# Mutating a minibinder against rice double-stranded RNA-binding protein 1

A proline sits where a loop meets a strand in the DRBM domain of double-stranded RNA-binding protein 1 from Oryza sativa subsp. japonica. With a nearby phenylalanine, it offers our 87-residue minibinder a nonpolar patch beside a lysine-bearing helix.

Target: SYKNLLQELAQKHGFSLPVYSTTSDGSVQVPMFKSTVVFQDGSFQGEPANTKKQAEMNAARVAFQHFED

Starting binder: QLILSTRQMKRTIETIMRLLEEDEDHDQEIANLMIRLLRALEAQGIGGAAFERLQEHFAAFVMNSDPEDPEPDEGLMAALEAMNDAL

Structure prediction before any mutation:
Amino acid sequence: SYKNLLQELAQKHGFSLPVYSTTSDGSVQVPMFKSTVVFQDGSFQGEPANTKKQAEMNAARVAFQHFED
Amino acid sequence: QLILSTRQMKRTIETIMRLLEEDEDHDQEIANLMIRLLRALEAQGIGGAAFERLQEHFAAFVMNSDPEDPEPDEGLMAALEAMNDAL
Repeated sequence: SYKNLLQELAQKHGFSLPVYSTTSDGSVQVPMFKSTVVFQDGSFQGEPANTKKQAEMNAARVAFQHFED
Repeated sequence: QLILSTRQMKRTIETIMRLLEEDEDHDQEIANLMIRLLRALEAQGIGGAAFERLQEHFAAFVMNSDPEDPEPDEGLMAALEAMNDAL
């Protein structure tokens, strides 16, 4: 998963581990989550999702793609 | 979206249960189907303990961040079985 890949990238380079912060959308009838991951002095917001897990994965994907070679 | 027939609701339940049993992560698809199912049940006035347990376990499913924890999936599976039996 992208969360695992981002963590492995941090460990390989001795970086601090990624930190996720997830908020709920104001919509009560449809669960909606948006996550931001802070990694290497960057802040990366992912696409919204209907589960917290997927929202965090989306943020990790954005961060990982930013740092991949 | 609107009203689903009982047969359509049962098929939706069965689809969600199949996705929960697969090794691949289908969380977003499961959530979309659950939203439709819960709306259909509510629109038809279907409530009671099975409906309340389904809502409770769906909330736990969407809030779970731990991919190694099987309990939210197992809880939702059991709640879906109970709802299917009640229909």

That proline, target P31, initially meets binder I35 on helix 2 and F58 and V62 on helix 3. Binder Q28 hydrogen-bonds to target N50, while binder D25 and D27 form salt bridges with target K53. All structures and binding outcomes here are in silico predictions, not measurements.

## Trial 1: D27S and R39V

On this prediction, D27S with R39V would make binding stronger. On helix 2, position 27 gives up its salt bridge to target K53, and position 39 shifts from grazing target V30 to grazing Q29. These contacts do not explain the gain. The pair becomes the current lead.

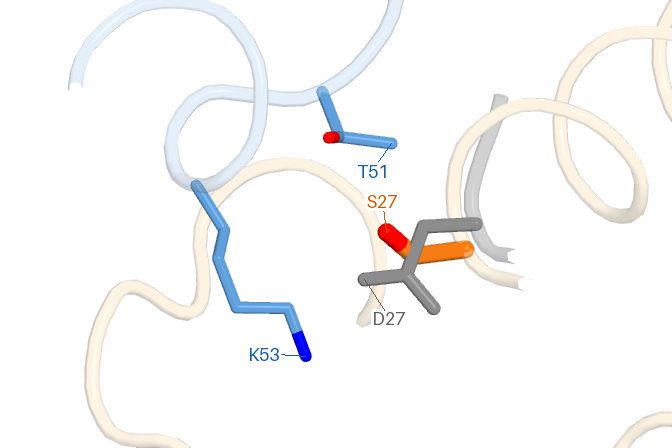
D27S, with the old side chain gray, the new one orange, and target T51 and K53 blue. Dashes in these pictures mark polar contacts in a single prediction; some don't hold up in repeat predictions, and the text doesn't count them.

## Trial 2: V62A and M63E

The predicted outcome for V62A with M63E, against the current lead, is a gain. Alanine releases target T51 but keeps P31, F33 and the backbone hydrogen bond to K52. Glutamate, like methionine, rests against target F33. Binder S27 now hydrogen-bonds to target T51, suggesting that helix 2 settles differently, although binder D25 loses its salt bridge. Both mutations carry forward.

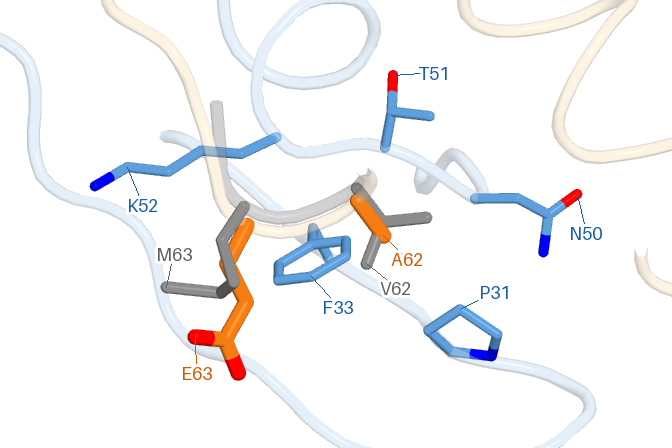
V62A and M63E near target P31, F33, T51 and K52.

## Trial 3: L38M and F58R

The binder bearing L38M and F58R is predicted to fall far below the current lead. Binder L38 lay against target Q29 and binder F58 against target P31, but the mutant cannot be placed reliably. Replacing an aromatic ring beside proline with a charge is a plausible cause.

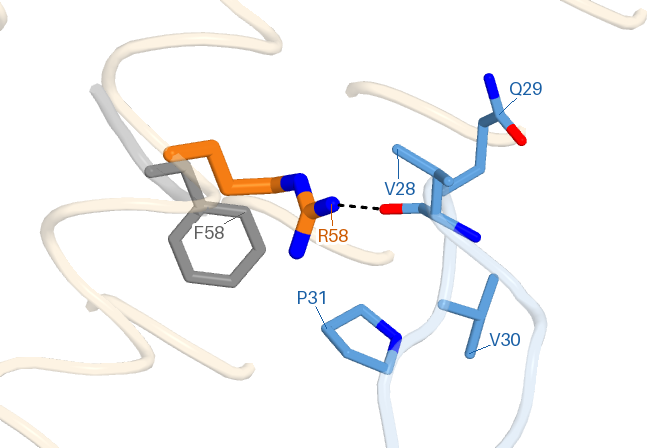
F58R beside target V28, Q29, V30 and P31.

## Trial 4: I35T and S65G

With I35T and S65G, computed binding suffers badly. No dependable arrangement emerges. Threonine may offer too little nonpolar surface where isoleucine met target V30 and N50, while glycine may loosen the binder loop that leaned on target K52.

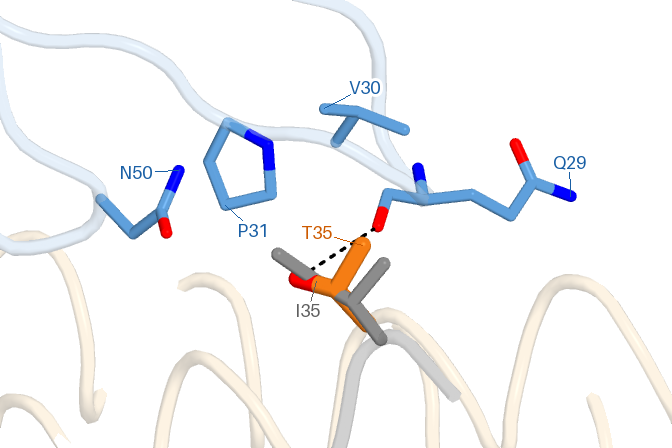
I35T amid target Q29, V30, P31 and N50.

## Trial 5: Q28N and P67E

The Q28N and P67E mutant looks like a step backward in the model. Asparagine keeps the amide but is one carbon shorter, apparently too short for the hydrogen bonds to target N50, which disappear. The loop glutamate only brushes target K53 and M57.

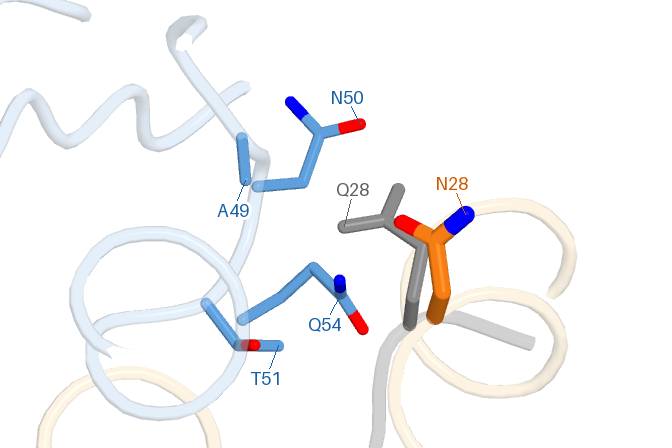
Q28N with target A49, N50, T51 and Q54.

## Trial 6: V39Q and A62V

Mutations V39Q and A62V leave predicted binding diminished. Position 39 stays marginal. Valine at 62 regains target T51, while binder Q28 loses its contact with target Q54. The extra bulk may hold the binder in a less favorable position.

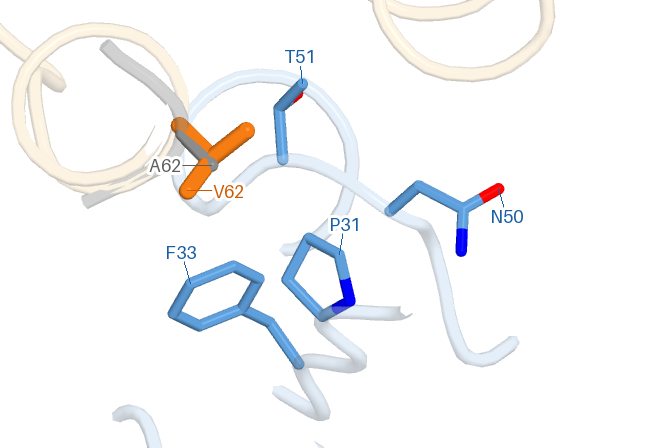
A62V facing target P31, F33, N50 and T51.

## Trial 7: Q28D and A62G

As modelled, Q28D with A62G would make binding much weaker. The mutant has no trustworthy placement, so its contacts cannot be read. Aspartate lacks glutamine's reach and hydrogen-bond donor for target N50, and glycine removes the methyl facing target P31 and F33. Either could matter.

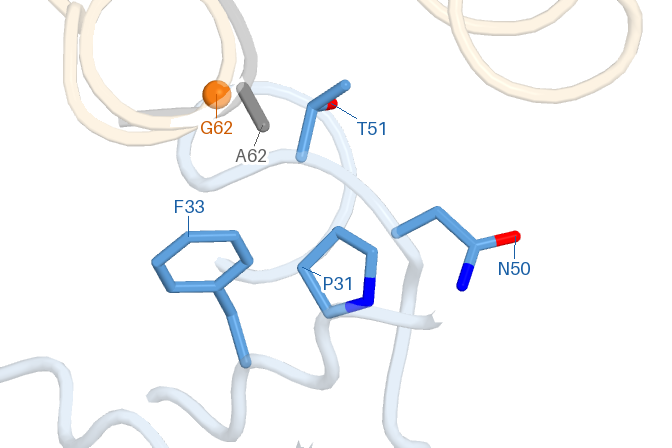
A62G near target P31, F33, N50 and T51.

## Trial 8: Q28L and L38I

The computed outcome for Q28L with L38I is a large loss. Isoleucine preserves the contact with target Q29. Leucine at 28 still meets target Q54, but its hydrocarbon side chain cannot hydrogen-bond to target N50, making it the likelier culprit.

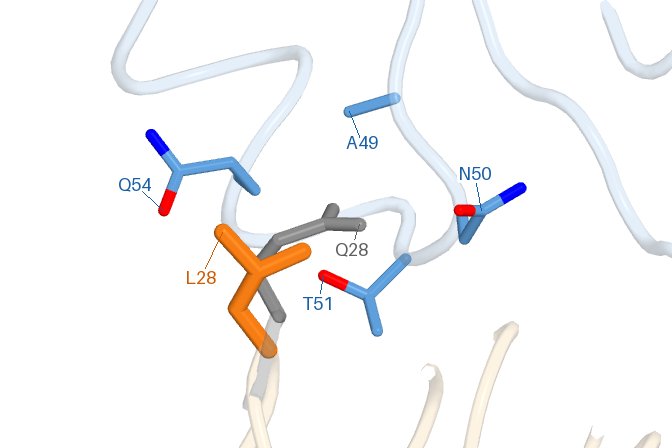
Q28L beside target A49, N50, T51 and Q54.

## Trial 9: N32Y and F51Y

The binder bearing N32Y and F51Y underperforms the current lead in the prediction. The new hydroxyl at 51 hydrogen-bonds to target Q29, but binder Y32 finds no lasting partner. Hydrogen bonds to target T51 and the N50 backbone vanish, perhaps outweighing the addition.

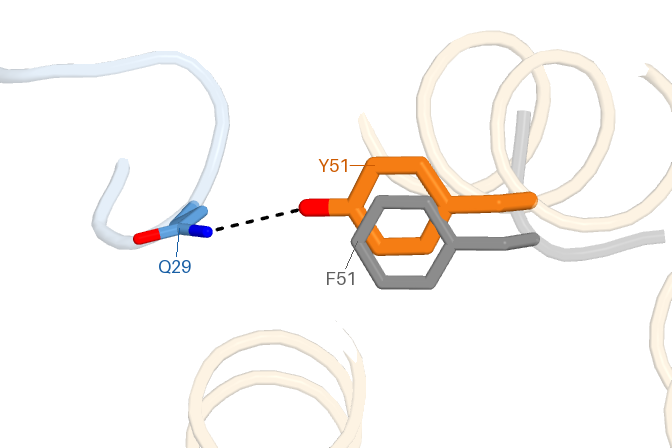
F51Y next to target Q29.

## Trial 10: V39Q and Q55E

With V39Q and Q55E, predicted binding improves. Glutamate on helix 3 retains the contact with target V28 and adds a hydrogen bond to target Q29, whose amide can donate to a carboxylate. Binder Q39 remains peripheral, so Q55E is the more plausible contributor, though it is not tested alone. Both join the current lead.

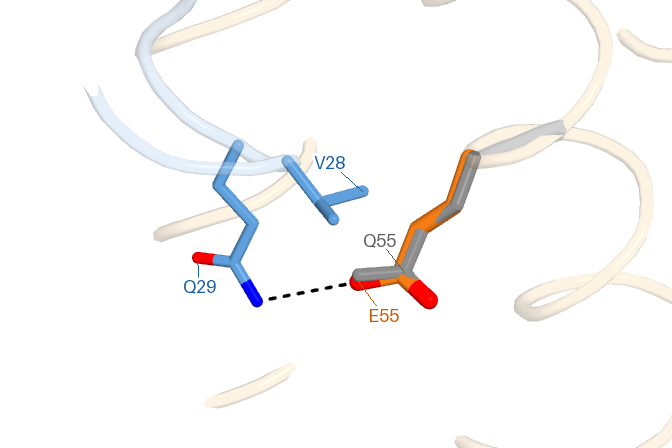
Q55E with target V28 and Q29.

## Trial 11: A62V and E63D

The A62V and E63D mutant looks like a long step backward in modelled binding. Valine again reaches target T51. The shorter aspartate leaves target F33 for a salt bridge with target K52, which suggests that a new charge pair cannot offset an uncovered ring, added bulk at 62, or both.

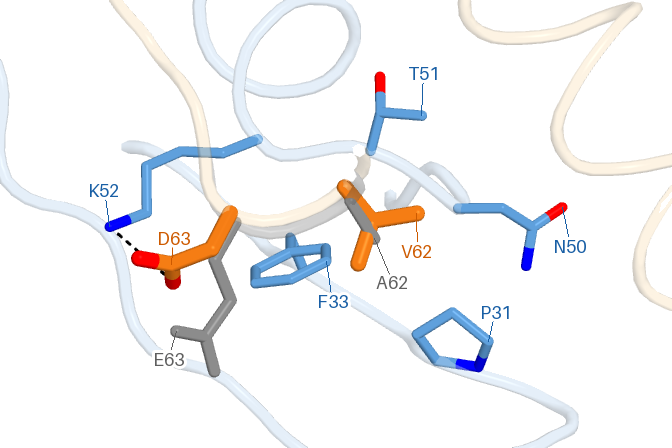
A62V and E63D near target P31, F33, T51 and K52.

## Trial 12: F58Y and N64A

Mutations F58Y and N64A leave expected binding sharply diminished. Loop position 64 only skims the target either way. Tyrosine still lies against target P31, but binder A62 loses that proline, hinting that the added hydroxyl disturbs a close fit.

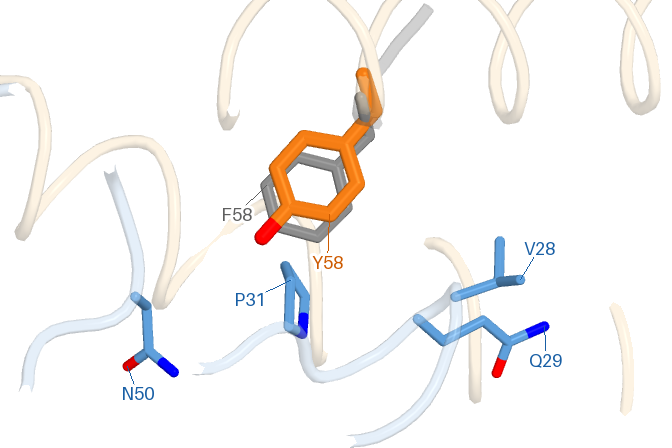
F58Y amid target V28, Q29, P31 and N50.

## Trial 13: E42H and E55V

On this prediction, E42H with E55V would weaken binding. Both glutamates hydrogen-bonded to target Q29, one from each binder helix. Histidine makes no consistent contact, and valine keeps only target V28, so leaving that amide without these partners probably explains the decline.

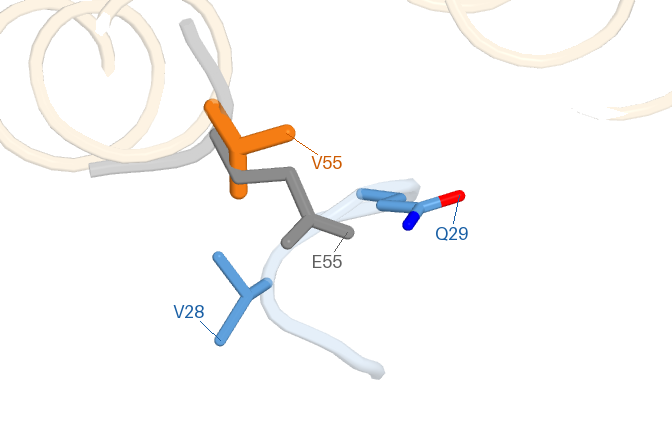
E55V beside target V28 and Q29.

## Trial 14: N32H and E42K

Against the current lead, the modelled outcome for N32H with E42K is a loss. Histidine gains a hydrogen bond to target N50, but binder Q28 loses its bond to that residue's backbone, as it did alongside N32Y. Lysine also forfeits the hydrogen bond to target Q29.

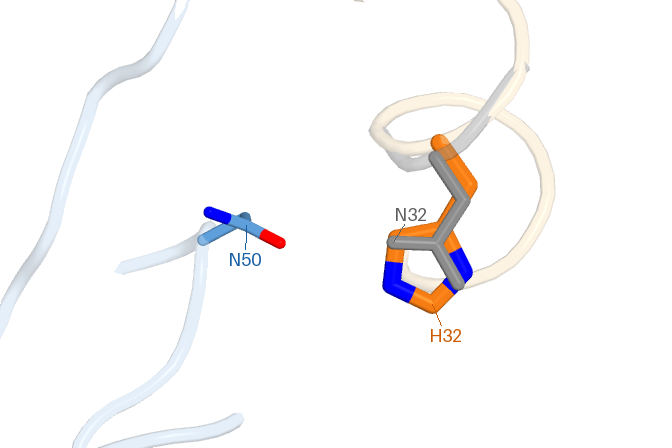
N32H next to target N50.

## Trial 15: I35L and E63F

The binder bearing I35L and E63F is predicted to trail the current lead by a wide margin. Phenylalanine keeps target F33 and adds S24, while leucine keeps target V30 but loses N50. Binder L38 and E42 both release target Q29, suggesting that helix 2 shifts.

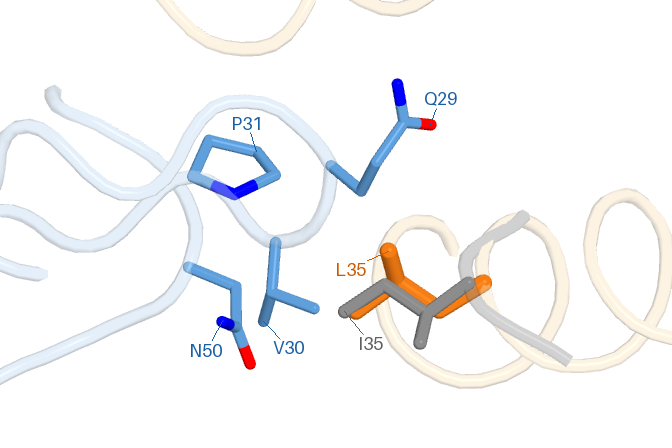
I35L with target Q29, V30, P31 and N50.

## Trial 16: A62L and D66Q

With A62L and D66Q, computed binding suffers greatly. The loop glutamine merely grazes target K53. Leucine extends its contacts to target V28 and T51, yet binder S27 and Q28 lose hydrogen bonds to target T51 and the N50 backbone. The larger side chain may act as a wedge.

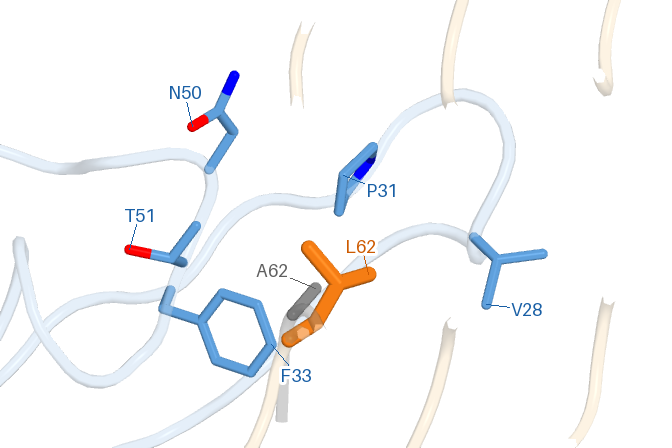
A62L facing target V28, P31, F33, N50 and T51.

## The resulting design

The best design comes from trial 10 and carries D27S, R39Q, Q55E, V62A and M63E. It is predicted to bind far better than the start, with a confidently modelled interface.

Final binder: QLILSTRQMKRTIETIMRLLEEDEDHSQEIANLMIRLLQALEAQGIGGAAFERLEEHFAAFAENSDPEDPEPDEGLMAALEAMNDAL

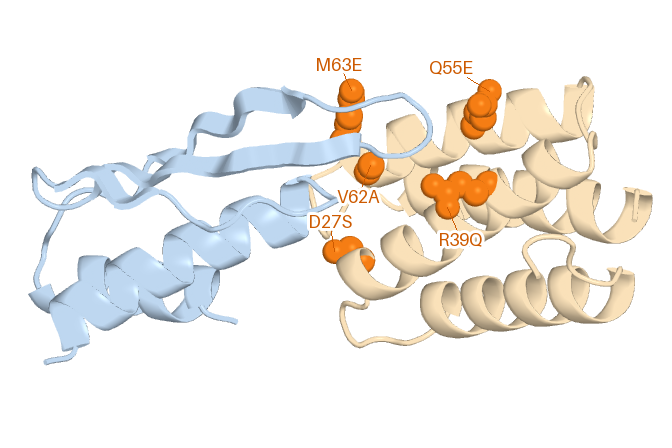
The final complex, with the target pale blue, the binder pale orange, and side chains that differ from the start as orange spheres.

## What this target wants

Because the mutations come in pairs, preferences at single positions are inferences. Around target P31 and F33, the predictions favor a close fit from the binder: phenylalanine at 58, alanine at 62, and a side chain at 63 long enough to lie against the ring, such as glutamate. Isoleucine at binder position 35 suits target V30 and N50.

At the polar edges, they favor a long amide at binder position 28 for target N50, a small hydroxyl at 27 for target T51, and glutamates at 42 and 55 for target Q29.

They disfavor glycine or larger aliphatic residues at binder position 62, charge or a hydroxyl at 58, shorter or nonpolar residues at 28, and rings at 32. Variants that add contacts while giving up the existing hydrogen bonds to target N50 or Q29 are consistently predicted to bind less well.